# Reshaping a nanobody against a MarR family regulator

Let's begin with an arginine. It sits on a helix of our target, a DNA-binding MarR family transcriptional regulator from Actinomycetota, about one turn from a pair of alanines. Beside their small methyl groups, it offers a long hydrocarbon stem and a positively charged tip.

Here is the target: MCSRTANLLGALGIALADAQTAELAASSGLAPTDAAALNAVGVAPGCSIGAVRIALGITHPGTVRTVDRLAAAGLVERRAGVDGRTVSLHLTAAGEEVWQRQADARIAWLERTIGRLAPAERADVERVVSAILAAVTGDEESAEHICRLCDEYRCPQDRCPVTLAIGTSG

And here is the starting nanobody: QVQLQESGGGLVQAGGSLRLSCAGSGRTDSIDAMAWFRQAPGKEREFVSSILWGTDFIVYRDSVKGRFTIARDNAANAVYLQMNSLKPEDTAVYYCAAIDSQRGEMYWGQGTQVTVSS

Everything we conclude about binding comes from computed structures and outcomes, with nothing measured. Numbering runs sequentially along each chain, rather than by an antibody scheme.

Our arginine is the target's R69, and the alanines are A72 and A73. The binder's CDR3 loop gathers around R69, while its framework residues F37 and F47 rest by the alanines. Its CDR2 loop reaches target S28, A73 and the helix running through A94 and R101. Each step makes one or two substitutions in the current lead, the best binder so far.

## S50V

We replace the binder's S50 with valine, and predicted affinity decreases sharply. This CDR2 serine lies against target A73 and hydrogen-bonds to its backbone. Valine has no hydroxyl to make that bond and needs more room. Either could matter, but the variant cannot be placed reliably, so the reason is an inference. We keep the starting design.

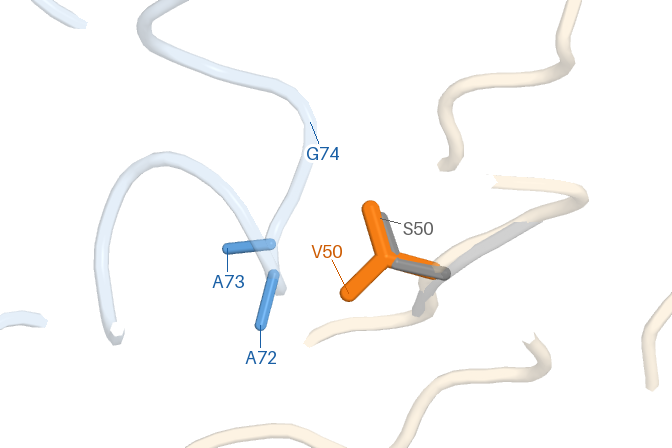
S50V laid onto the earlier pose, with the old side chain gray, the new one orange, and target A72, A73 and G74 blue. Each close-up shows one of several predicted models, with close polar atoms joined by dashes; the text follows the consensus of the predictions, so the two can differ.

## I99F

In CDR3, I99F is predicted to diminish binding greatly. Isoleucine nestles against target R69, A72 and A73, whereas phenylalanine yields no trustworthy arrangement. Both are hydrophobic, so shape is the likely issue: a broad, rigid ring may not fit where a branched chain does. I99 stays.

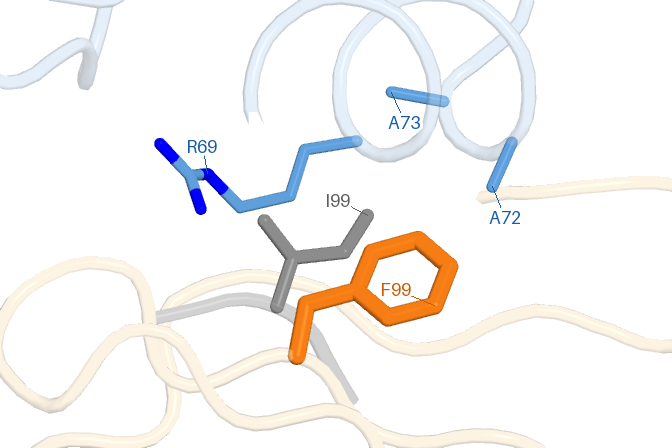
I99F beside target R69, A72 and A73.

## I99Y+E105T

With I99Y+E105T, predicted affinity decreases steeply. The binder gives up the same isoleucine, along with a CDR3 glutamate that only grazes target R69, and its placement becomes uncertain. A ring at position 99 is again the natural suspect, though we cannot separate the two substitutions. Neither is kept.

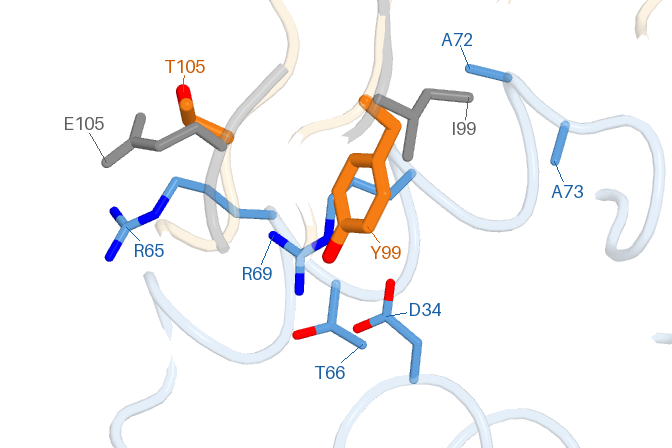
I99Y+E105T overlaid on the earlier pose, near target D34, R65, R69, A72 and A73.

## M106T

M106T is predicted to diminish binding by a wide margin. The CDR3 methionine stretches across target D68, R69 and A72, while threonine just brushes the last two. The shorter, more polar side chain probably leaves too much of this helix uncovered, so we retain methionine.

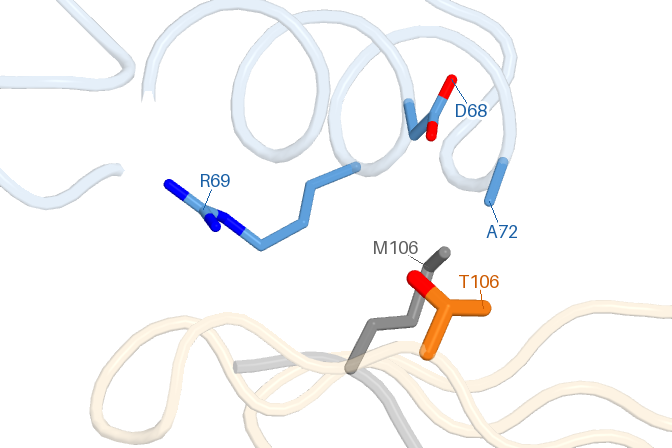
M106T facing target D68, R69 and A72.

## L52V+S101Y

Pairing L52V with S101Y brings a large decrease in predicted affinity. In the current lead, L52 of CDR2 skims target S28, A73 and V98. S101 of CDR3 sits against target A31 and D34, with a hydrogen bond to the aspartate. The variant has no dependable pose. Tyrosine may crowd the serine's space, but the shortened leucine could also contribute, and we discard both changes.

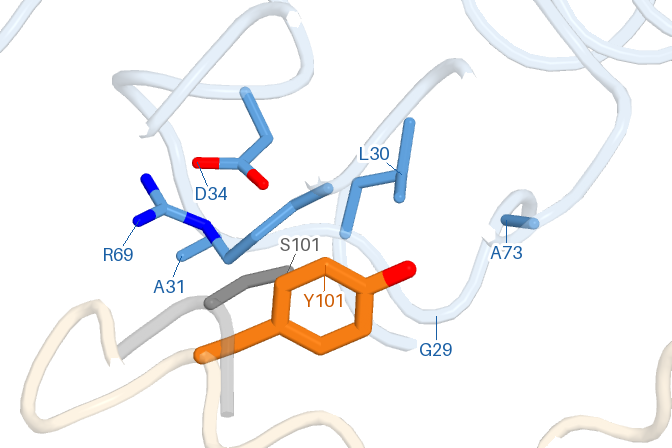
S101Y among target residues including A31, D34 and R69.

## G54Q

G54Q, in CDR2, is predicted to boost binding. Glycine makes no consistent contact here, and glutamine reaches lightly toward target A25, A26 and G29. Such faint contacts do not fully explain the gain; replacing a flexible glycine may also steady the loop. This variant becomes the current lead.

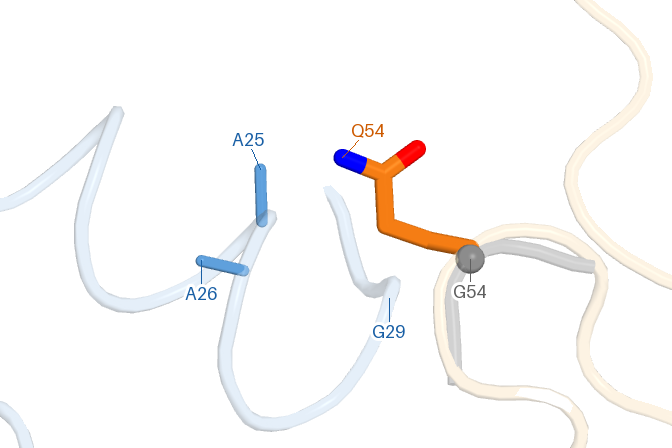
G54Q near target A25, A26 and G29.

## E105D

Predicted affinity is essentially unchanged by E105D. Both acids only graze target R69, so shortening the side chain seems to alter little at the interface. We stay with glutamate.

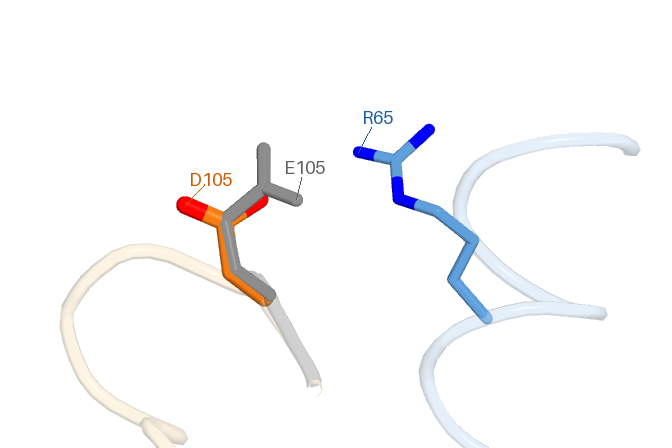
E105D shown with target R65.

## S50N+T55R

Together, S50N+T55R are predicted to diminish binding severely. In the current lead, S50 bonds to the backbone of target A73, and T55 rests on target S27 and S28. Afterward, no reliable complex emerges. Asparagine can form hydrogen bonds but, like valine, is bigger than serine, which would fit a cramped site. The long, charged arginine may be responsible too. We keep neither.

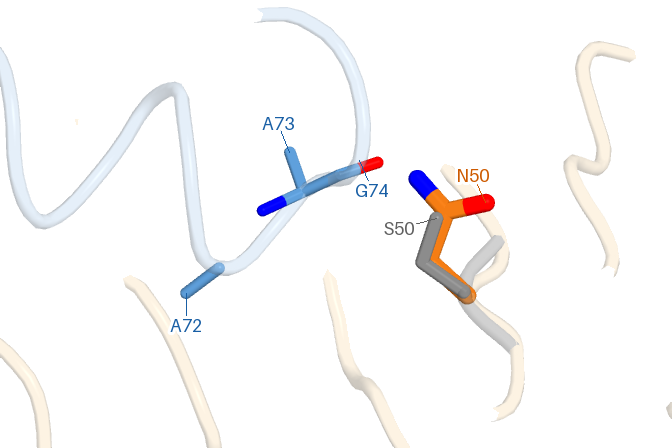
S50N superimposed on the earlier pose, beside target A72, A73 and G74.

## G104D

When we make G104D, predicted affinity increases. The CDR3 glycine uses its backbone to hydrogen-bond to target R69. Aspartate lies against target R65 and forms salt bridges with both R65 and R69. These arginines are one helical turn apart, and a carboxylate that engages both plausibly explains the gain. D104 joins Q54 in the current lead.

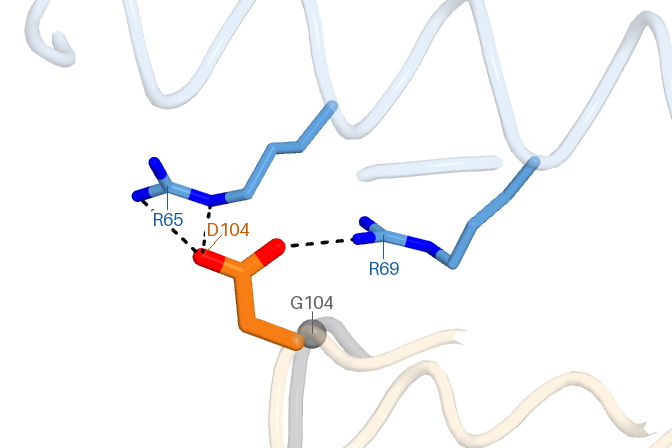
G104D with target R65 and R69.

## D104E

D104E is predicted to diminish binding. Glutamate still touches target R69, but both salt bridges disappear, as does the packing against R65. Elsewhere, binder T55 loses its packing against target S28. Notice that the charge is the same: one extra methylene apparently puts it in the wrong place. We hold on to aspartate.

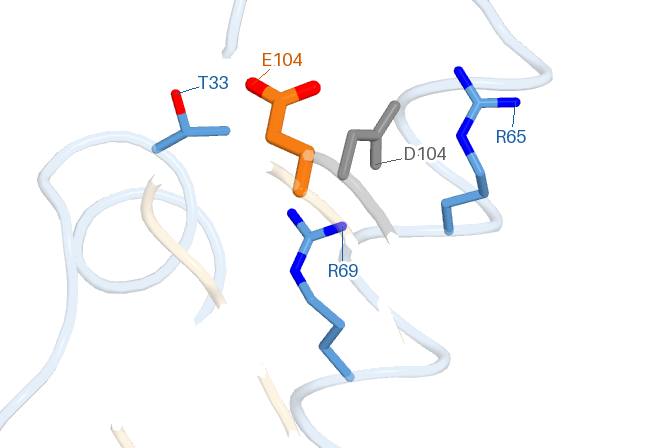
D104E near target T33, R65 and R69.

## T55I+M106I

Predicted affinity increases with T55I+M106I. In the current lead, T55 leans on target S28, and its replacement covers both S27 and S28. At binder position 106, contact shifts from target D68 and A72 to D68 and R69. Meanwhile, binder S101 loses its hydrogen bond to target D34.

Isoleucine branches like threonine but offers more nonpolar surface, which may suit both sites. We cannot tell which substitution deserves the credit, and both go forward into the current lead.

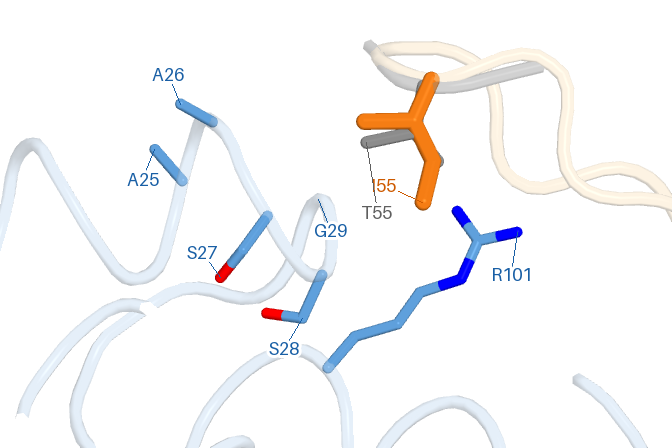
T55I beside target A25 through G29 and R101.

## I99Q

I99Q produces a large decrease in predicted affinity. Glutamine keeps contact with target R69 but lets go of A72 and A73, whose methyl groups are likely poor partners for a polar amide. Taken with the aromatic variants, this suggests that position 99 needs both nonpolar character and a compact shape. Isoleucine remains.

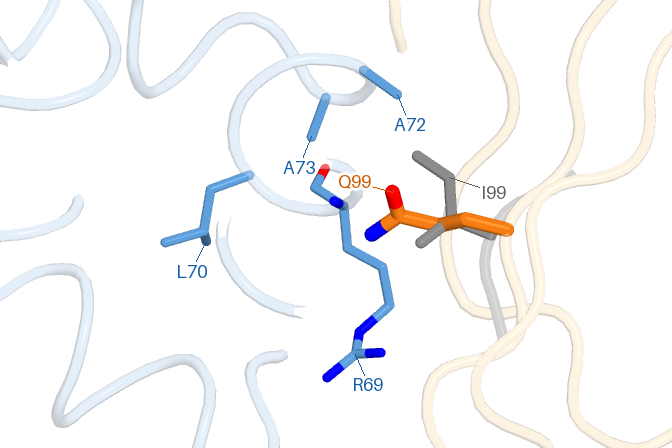
I99Q with target R69, L70, A72 and A73.

## I58T

I58T leaves predicted binding about where it is. Neither side chain makes lasting contact with the target, even though the CDR2 neighbors F57 and V59 both do. Position 58 presumably points away from the interface, and the current lead stands.

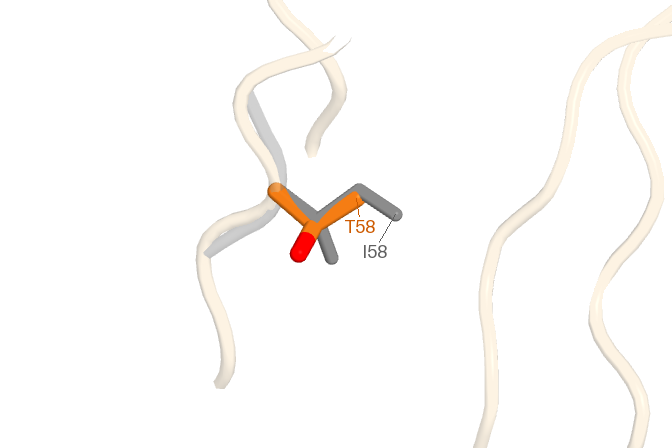
I58T, with no target residue close enough to draw.

## I31V+D32F

In CDR1, I31V+D32F makes little difference to predicted affinity. Position 31 stays clear of the target either way. D32 has no steady partner, but F32 settles against target L30, R69 and A73. Binder S101 also regains its hydrogen bond to target D34 while losing its packing against R69. Gains and losses may cancel, though the contacts alone do not settle that. We leave the pair behind.

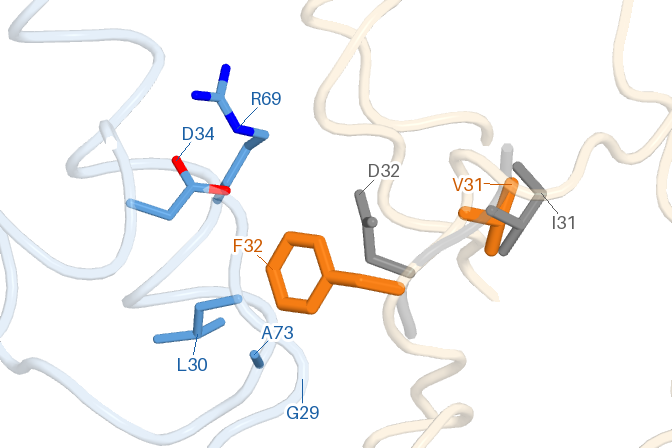
I31V+D32F with target G29, L30, D34, R69 and A73.

## D56G

With D56G, predicted affinity holds roughly level. Neither aspartate nor glycine engages the target consistently from this CDR2 position, so the side chain appears to contribute little to binding. The current lead keeps D56.

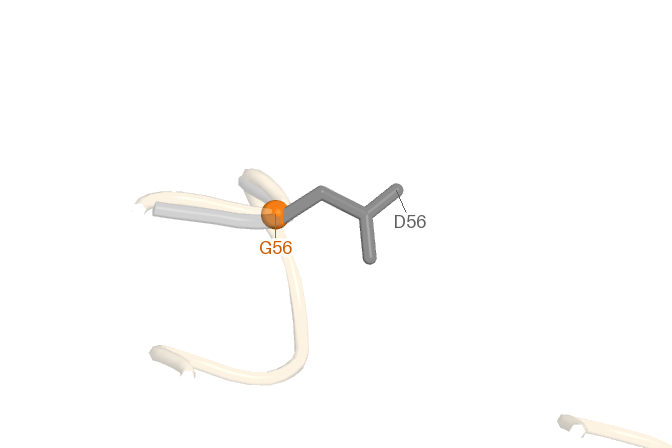
D56G, with no target residue within drawing distance.

## I55N+F57I

I55N+F57I is predicted to diminish binding markedly. Binder I55 presses on target S27 and S28, whereas asparagine merely skims A25 through G29. The ring of binder F57 spans target A94, E97, V98 and R101; isoleucine keeps the last two and picks up S28, but loses A94 and E97.

Binder S101 gains hydrogen bonds to target D34 and R69, evidently without making up the difference. Poorer CDR2 packing is the likely cause, though we cannot assign it to one substitution. Both are dropped.

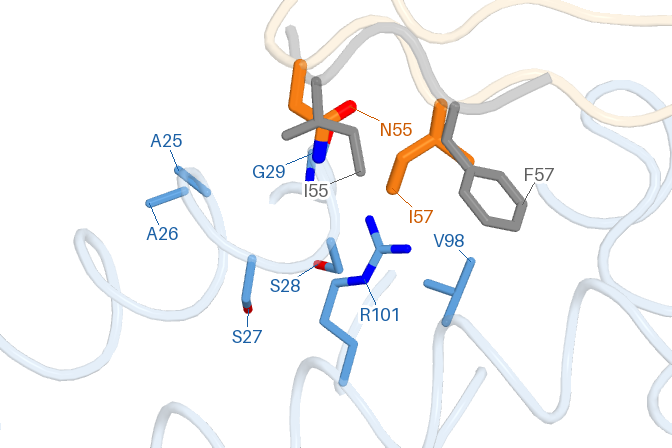
I55N+F57I near target A25 through G29, V98 and R101.

## E105K

Reversing a charge with E105K leaves predicted affinity much the same. Lysine, like glutamate, makes only glancing contact with target R69. Charge seems to matter little here, although the binder's neighboring D104 forms salt bridges. We retain E105.

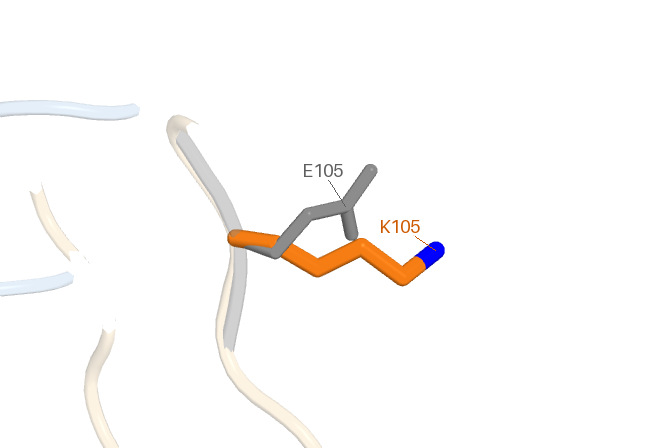
E105K, with no target residue near enough to appear.

## What this target wants from a binder

The best design overall carries G54Q+T55I+G104D+M106I. Its predicted binding is far better than that of the starting nanobody, and its interface is modelled with confidence.

Here is its sequence: QVQLQESGGGLVQAGGSLRLSCAGSGRTDSIDAMAWFRQAPGKEREFVSSILWQIDFIVYRDSVKGRFTIARDNAANAVYLQMNSLKPEDTAVYYCAAIDSQRDEIYWGQGTQVTVSS

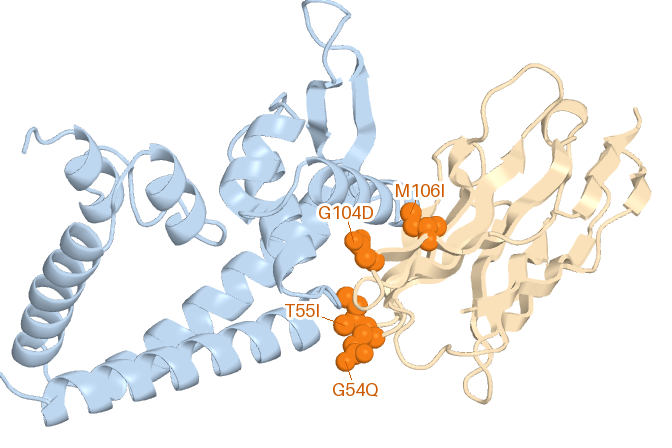
The whole final complex, with the target pale blue, the binder pale orange, and side chains that differ from the start as orange spheres.

The predictions favor a close fit around the target's A72 and A73. The binder supplies it with framework F37 and F47, a small serine at 50 that bonds to the target backbone, and a compact, nonpolar isoleucine at 99. For target R65 and R69, they favor aspartate at binder position 104, where length appears to matter along with charge.

Around that center, the preferred binder offers nonpolar packing: I55 against target S27 and S28, F57 and V59 against the helix bearing target A94, and I106 against target D68 and R69. Support for I55, F57 and I106 comes from paired substitutions, and F37, F47 and V59 are never varied. At the rim, glutamine is favored over glycine at binder position 54.

On the binder, the predictions argue against valine at 50, rings or glutamine at 99, glutamate at 104 and threonine at 106. They also disfavor L52V+S101Y, S50N+T55R and I55N+F57I as pairs, while the changes tried at 31, 32, 56, 58 and 105 make little difference. An added contact or hydrogen bond does not guarantee higher predicted affinity, so first preserve the fit over the alanines, then place an acid where it can reach both arginines.